# Nanobody mutations against a thioesterase-like protein

The target is a fluoroacetyl-CoA-specific thioesterase-like domain-containing protein from Actinomycetes.

Target sequence: MVREDDCATRWGNDGLMVLSTPAMLGLMEQTCVEVLAPVLAAGEMTVGVGVTLTHAAVAGCGEPVAYRVALTVVGRDVDVDFTVVGPTGTVLGHGSHRRRVVDRAAFLRRLPPPTG

Starting nanobody, numbered sequentially along the chain: QVQLQESGGGLVQAGDSLRLSCAASGRISSSFSLGWFRQAPGKEREFVAGIDGRDGSIHYADFVKGRFTISRDNVKNTVYLQMNSLKPEDTAVYYCAALRLYETPYGDVDLTYWGQGTQVTVSS

Computed backbone of the complex, before any changes:
């Protein structure tokens, strides 16, 4: 479902209430994280390392949308192909995304300390 | 971390048999479909055999013609491919795959895991 928070007005497009490009990517990424979490080992997470998106059509706020996602896992590499469709089957967007399985503790040690 | 581990490949003579094994991690549950694919040099990866995770039905590619048998040990979470009467045309890298459909609030997700592959070479 397209929510007001996902619309272009939330992303700086006054008077335009449609599913935004950033929201389309965010919902895809959230879906990937949720599906992968139960199959990861304790202490593992995935991080995004790339994305492409073609935003082919618009959906208004409140319109139902669905993701069709194919996740392919080889070792630590996760390749994602996704399509976003509206209620009549119209392709609203499609693209690809890559994620990598990492150890959470090791990944956090590589971040710069908070400047705080 | 490896989720699917193939073993049992090697070099054999035409007419020989080989048994491939694929051990799935415990996080790859019995509800996953498990199967075998192969890829010869310069060819696309092609389906060989599979066991449906929901109903246990078994499917073979037409080229198998009764020569290969797939089986599954749910206790060991392992799928096997018994390959008999091997031909030089069977030379390929054999990949184990685990597949599951998830229904999420945002839509359907097809999740596929691939193993690293095991080489099977059949000399004439």
């Amino acid at each position: 479902m397209v929510r007001e928070d996902d619309c272009a007005t939330r992303w700086g497009n006054d008077g335009l209430m449609v599913l935004s490009t950033p929201a389309m990517l965010g919902l895809m990424e959230q879906t990937c994280v949720e599906v992968l979490a139960p199959v990861l080992a304790a202490g593992e997470m995935t991080v995004g390392v790339g994305v492409t998106l073609t935003h082919a059509a618009v959906a208004g706020c409140g319109e139902p949308v669905a993701y069709r996602v194919a996740l392919t896992v080889v070792g630590r590499d996760v390749d994602v192909d996704f399509t976003v469709v509206g209620p009549t089957g119209t392709v609203l967007g499609h693209g690809s995304h890559r994620r990598r399985v990492v150890d959470r503790a090791a990944f956090l040690r590589r971040l710069p300390p908070p400047t705080g | 971390q490896v989720q699917l581990q193939e073993s049992g490949g090697g070099l054999v003579q035409a007419g020989d048999s080989l048994r491939l094994s694929c051990a799935a991690s415990g996080r790859i549950s019995s509800s996953f479909s498990l199967g075998w694919f192969r890829q010869a040099p310069g060819k696309e990866r092609e389906f060989v055999a599979g066991i449906d995770g929901r109903d246990g039905s078994i499917h073979y590619a037409d080229f198998v013609k009764g020569r290969f048998t797939i089986s599954r040990d749910n206790v060991k979470n392992t799928v096997y491919l018994q390959m008999n009467s091997l031909k030089p045309e069977d030379t390929a890298v054999y990949y184990c795959a685990a597949l599951r459909l998830y229904e999420t609030p945002y839509g359907d997700v097809d999740l596929t895991y691939w193993g690293q592959g095991t080489q099977v070479t059949v000399s004439s």

All structures and binding outcomes here are computed predictions, not measurements.

## Round 1: F32M

Binder Phe32, in CDR1, rests against Val39 on a target helix. With F32M, recognition of the target is predicted to deteriorate sharply from that of the starting design, the initial template. The variant cannot be placed reliably on the target. Flexible methionine may be a poor substitute for a rigid ring that could also support the loop.

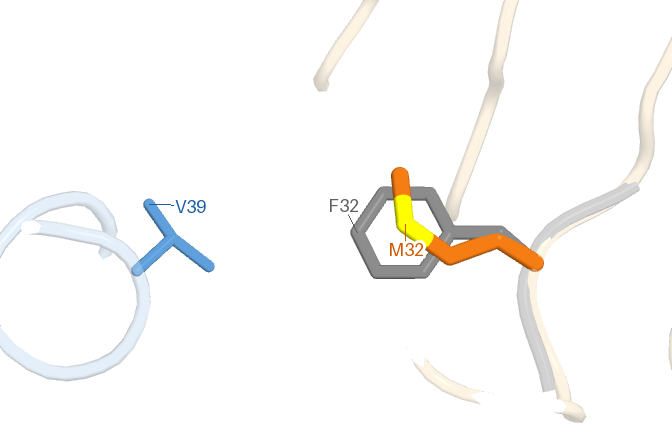
F32M beside target Val39, with the old side chain gray, the new one orange and target residues blue. Throughout, dashed lines are the polar contacts of just the one model drawn; the text goes by what most predictions agree on, which may be fewer bonds.

## Round 2: D108Q

Binder Asp108, in CDR3, forms backbone hydrogen bonds with Tyr67 and Val69 on a target strand. The binder bearing D108Q is predicted to stick about as well as the template, which is retained. Gln108 makes the same bonds, suggesting that the negative charge is dispensable.

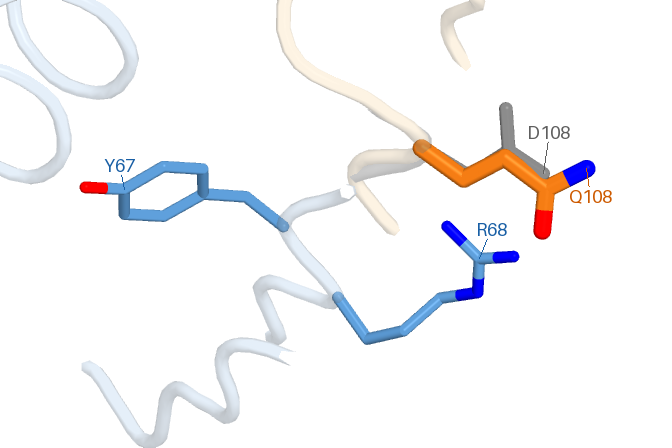
D108Q with target Tyr67 and Arg68.

## Round 3: Y106S/G107W

In CDR3, Tyr106 lies against target Leu27 and bonds to Tyr67 through the backbone, while Gly107 only grazes Tyr67. Y106S/G107W leaves the modelled hold looser than the template's and is discarded. No dependable binding arrangement emerges. Losing one aromatic ring, inserting another, or both could be responsible.

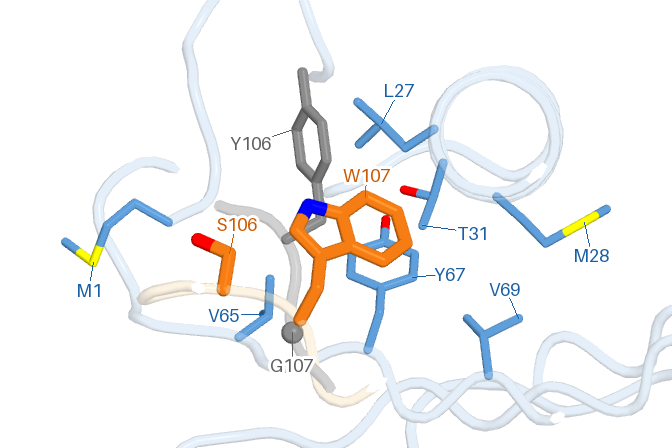
Y106S/G107W amid target residues including Leu27, Thr31 and Tyr67.

## Round 4: T112I

Binder Thr112 continues the CDR3 backbone pairing, bonding to target Leu71 and Val73. According to the prediction, T112I makes the binder worse at holding the target, so threonine stays. The variant's position on the target is uncertain. Isoleucine keeps threonine's branching but lacks its hydroxyl, and the original backbone contacts do not explain the loss.

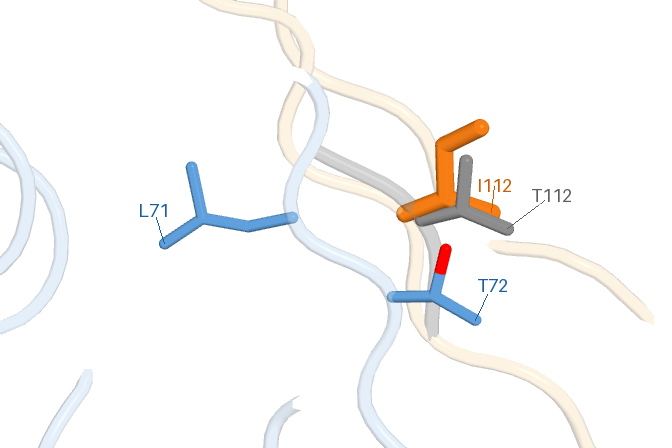
T112I with target Leu71 and Thr72.

## Round 5: G107W

Binder Gly107, which just brushes target Tyr67, now changes alone. The predicted consequence of G107W is weakened binding, and the template stands.

Trp107 contacts target Leu27, Met28, Thr31, Tyr67 and Val69 and hydrogen-bonds to Thr31, while binder Asp110 gains target Ala70. However, binder Arg27 loses its packing against the target loop at Leu40 and Ala41, and binder Val109 loses Leu71. The bulky indole may fit only by shifting the binder. Because this variant can still be placed, Y106S probably contributed to the uncertainty in round 3.

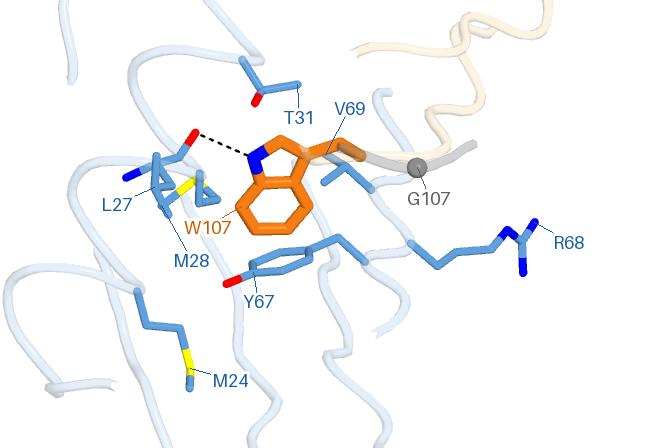
G107W amid target residues including Leu27, Met28, Thr31, Tyr67 and Val69.

## Round 6: Y106W/T112K

Binder Tyr106 touches target Leu27, and both it and Thr112 pair with the target strand. With Y106W/T112K, recognition is expected to continue essentially unaltered, and neither mutation is kept.

The backbone bonds persist, and Trp106 reaches target Arg10 as well as Leu27. Binder Asp110 gains Ala70, while Val109 loses Leu71. The preserved pairing may explain the tolerance, though opposing effects could also cancel.

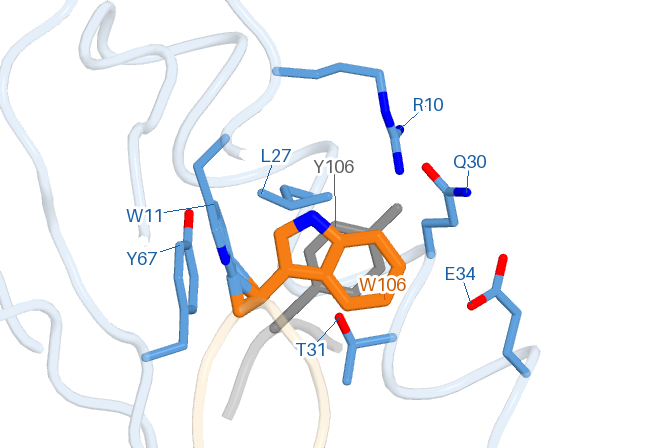
Y106W amid target residues including Arg10, Leu27 and Tyr67.

## Round 7: G107L/D110T

Binder Gly107 has little contact with the target, and Asp110 forms backbone bonds with target Val69 and Leu71. The binder bearing G107L/D110T is predicted to stick better than the template and replaces it.

Leu107 settles against target Thr31, and Thr110 keeps both bonds. Binder Gln1 and Asp108 gain target Arg76 and Arg68, respectively, while Tyr106 loses Leu27 and Val109 loses Leu71. Leucine may fill space beside the helix without crowding it, and threonine favors strand geometry more than aspartate does. Neither mutation can be credited individually.

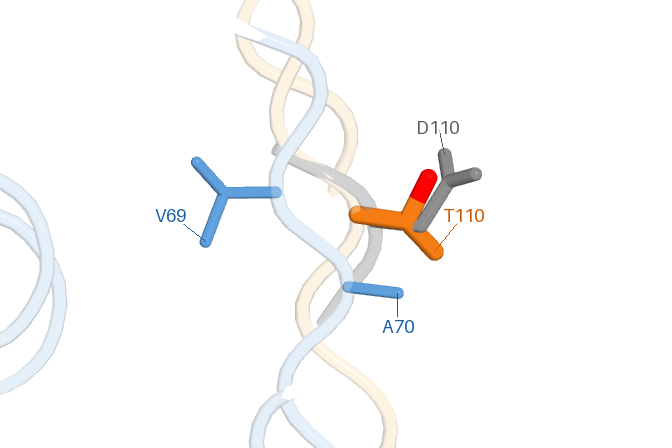
D110T with target Val69 and Ala70.

## Round 8: L107W

Binder Leu107 sits against Thr31 on the target helix. L107W leaves the predicted hold looser than the template's, so leucine remains.

Trp107 touches both Thr31 and Tyr67, but binder Gln1 loses target Arg76, and binder Arg27 again loses its packing with Leu40 and Ala41. The repetition of round 5 suggests that an indole here disturbs distant parts of the interface.

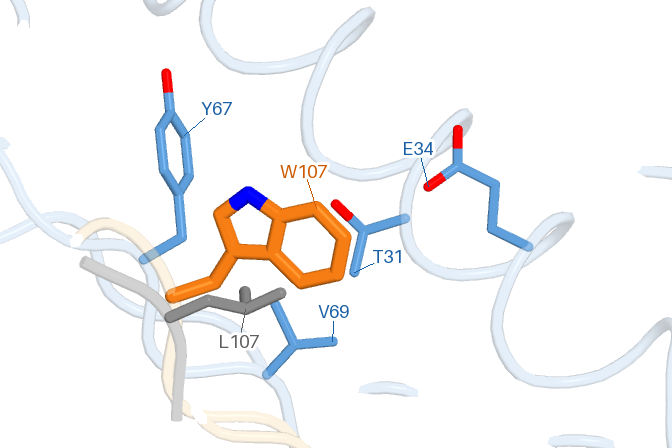
L107W with target Thr31, Glu34, Tyr67 and Val69.

## Round 9: D108P

Binder Asp108 pairs with the backbone of target Tyr67 and Val69 and now also leans on Arg68. According to the prediction, D108P makes the binder far worse at holding the target, and it is dropped.

No reliable complex is obtained. Proline lacks an amide hydrogen and restricts the backbone, so it probably breaks the strand pairing that glutamine preserved in round 2.

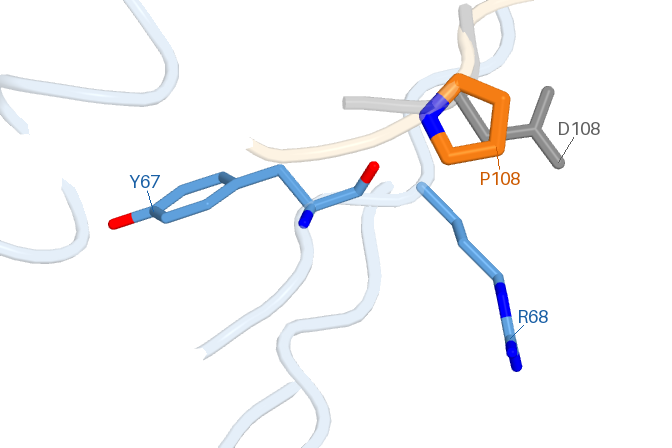
D108P laid onto the earlier design's pose, with target Tyr67 and Arg68.

## Round 10: T112H

Binder Thr112 contacts the target through backbone bonds to Leu71 and Val73. The computed consequence of T112H is weakened binding, leaving the template in place.

His112 keeps those bonds and adds contact with target Thr72. Binder Thr110 gains Ala70, and binder Arg27 forms a hydrogen bond to the Leu40 backbone. These contacts do not explain the decline, and size alone is an unlikely cause, since lysine was tolerated alongside Y106W.

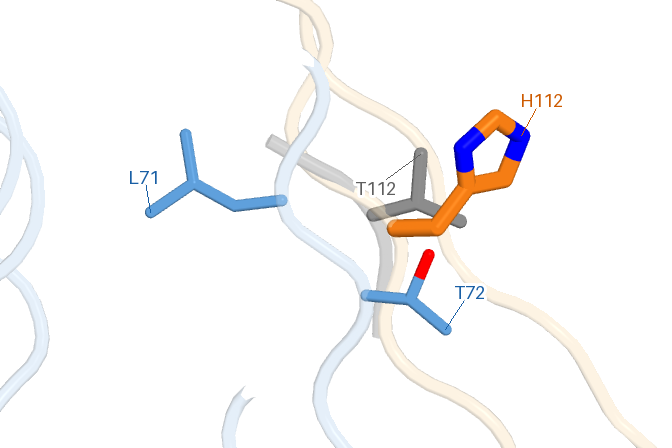
T112H with target Leu71 and Thr72.

## Round 11: Y113M

Binder Tyr113, at the end of CDR3, lies between Val39 on the target helix and Val73 on the strand. With Y113M, recognition is predicted to improve, and this variant becomes the template.

Met113 retains both valine contacts. Binder Arg27 gains a hydrogen bond to the backbone of target Leu40, and Tyr106 reaches target Met1. A flexible, nonpolar chain may fit between the valines more easily than a rigid phenol.

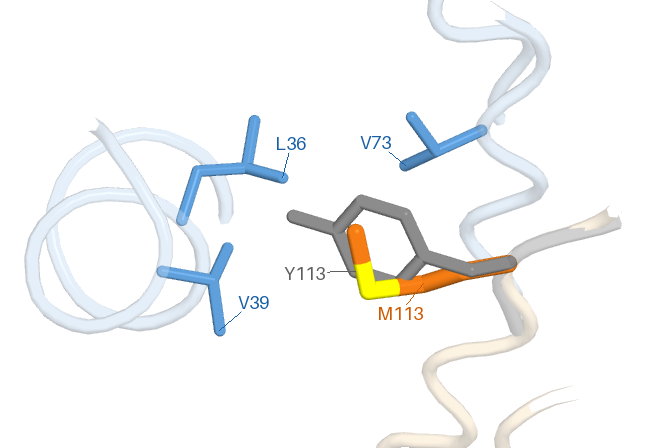
Y113M with target Leu36, Val39 and Val73.

## Round 12: G26Y/Y106W

Binder Gly26, in CDR1, has no persistent target contact, while Tyr106 touches target Met1 and pairs with Tyr67. The binder bearing G26Y/Y106W is predicted to stick about as well as the template, and the pair is not adopted.

Tyr26 also stays clear of the target. Trp106 exchanges Met1 for target Pro64 and keeps its backbone bond, suggesting that the ring's particular partner matters little.

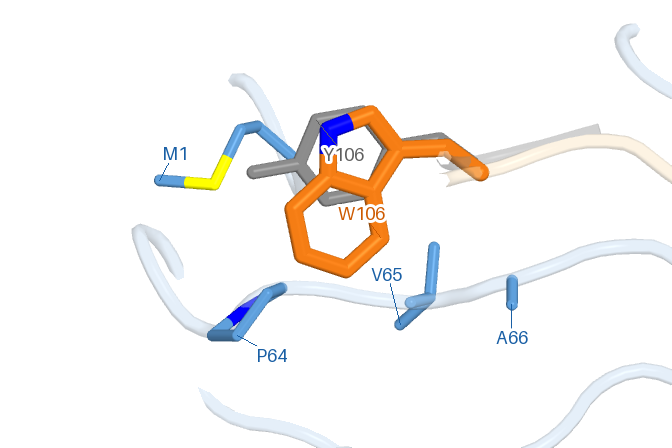
Y106W with target Met1, Pro64, Val65 and Ala66.

## Round 13: Y102I/Y106W

In CDR3, Tyr102 rests on target Val35, and Tyr106 contacts Met1 and the Tyr67 backbone. Y102I/Y106W leaves the modelled hold roughly as it was, and the template is unchanged.

Ile102 only skims Val35, and Trp106 keeps just its backbone bond. Packing by these two side chains therefore appears peripheral.

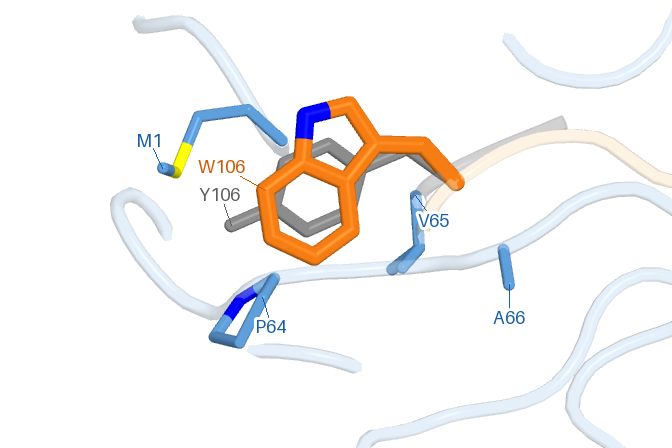
Y106W, made together with Y102I, near target Met1, Pro64, Val65 and Ala66.

## Round 14: P105A/L111F

In CDR3, Pro105 lightly touches target Ala66, and Leu111 sits against Val35. According to the prediction, P105A/L111F makes the binder worse at holding the target, so neither is carried forward.

Ala105 has no lasting contact, while Phe111 spreads across target Val35, Leu36, Val39, Leu71 and Val73. Binder Val109 gains Val69, but Met113 loses Val39. The ring may crowd Met113, or removing proline may loosen the loop; the pair does not distinguish these possibilities.

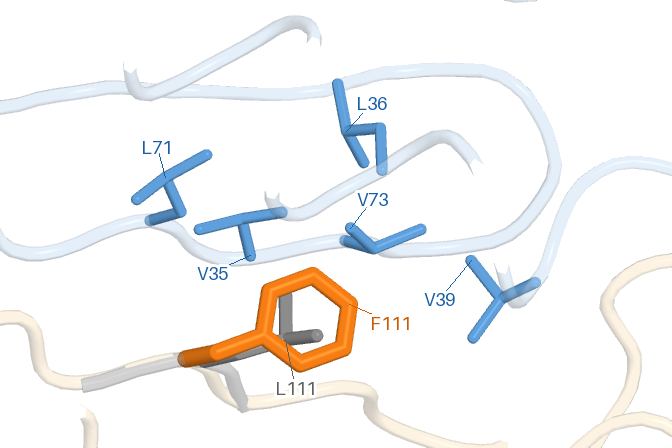
L111F with target Val35, Leu36, Val39, Leu71 and Val73.

## Round 15: M113S

Binder Met113 bridges target Val39 and Val73. The predicted consequence of M113S is greatly weakened binding, and methionine stays.

Ser113 loses Val39 and scarcely reaches Val73, although binder Val109 and Leu111 gain target Val69 and Leu71, respectively. Short, polar serine probably leaves exposed the hydrophobic patch that both tyrosine and methionine cover.

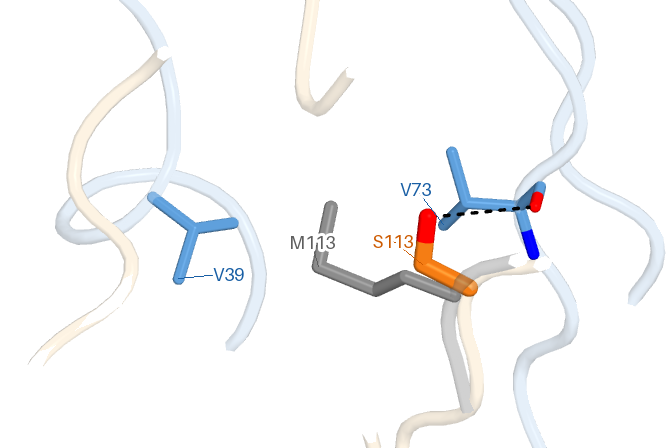
M113S with target Val39 and Val73.

## Round 16: L101R

Binder Leu101, in CDR3, makes no sustained contact with the target. With L101R, recognition is predicted to improve over the template, and the mutation is kept.

Arg101 has no stable target partner either, so contacts do not explain the gain. An indirect effect on loop conformation or overall charge is possible.

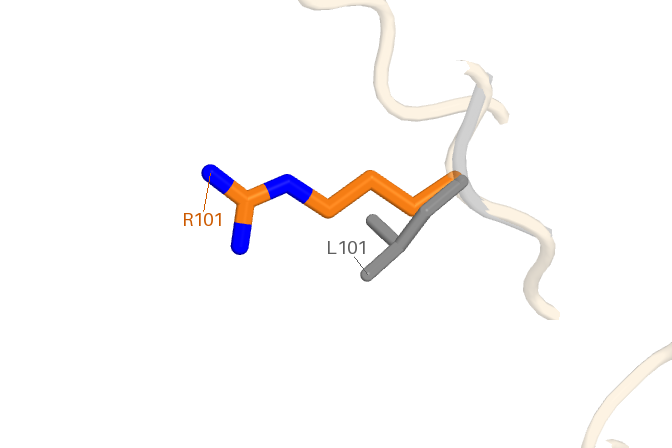
L101R, with no target residue close enough to be drawn.

## The final design

The best design overall carries L101R/G107L/D110T/Y113M. Its predicted binding is far better than that of the starting nanobody, and its interface is modelled with confidence.

Final sequence: QVQLQESGGGLVQAGDSLRLSCAASGRISSSFSLGWFRQAPGKEREFVAGIDGRDGSIHYADFVKGRFTISRDNVKNTVYLQMNSLKPEDTAVYYCAALRRYETPYLDVTLTMWGQGTQVTVSS

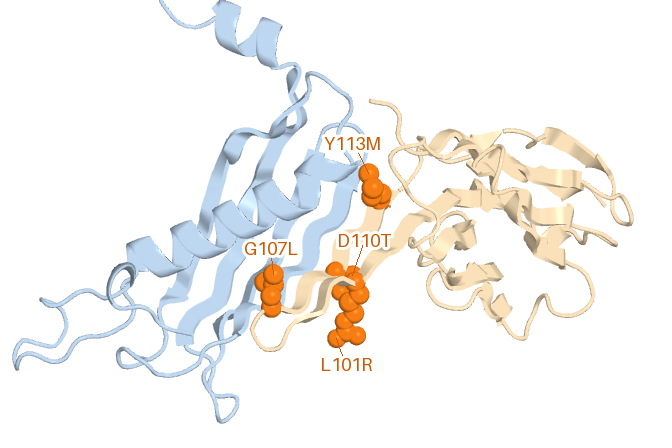
The final complex, with the target pale blue, the binder pale orange and side chains that differ from the start as orange spheres.

## What the target favors

The predictions favor an extended CDR3 paired with the target strand from Tyr67 to Val73, through backbone bonds from binder positions 106, 108, 110 and 112 and framework Trp114. Position 108 accepts aspartate or glutamine, and 106 accepts tyrosine or tryptophan. Threonine occupies 110 and 112 in the best design.

Between these positions, the predictions favor medium-sized nonpolar side chains facing the target helix and strand: Leu107 against Thr31 and Tyr67, Val109 against Val35 and Val69, Leu111 against Val35 and Val39, and Met113 against Val39 and Val73. In CDR1, Phe32 covers target Val39, while Arg27 engages Val39 through Ala41. Framework Gln3 adds a hydrogen bond to the Val39 backbone. Arginine is preferred to leucine at 101, despite lacking direct contact.

The predictions most strongly disfavor methionine at 32, proline at 108 and serine at 113. They also count against tryptophan at 107, isoleucine or histidine at 112, and the pairs Y106S/G107W and P105A/L111F. Extra contacts from a larger ring do not by themselves improve predicted binding, and they often coincide with losses elsewhere in the interface.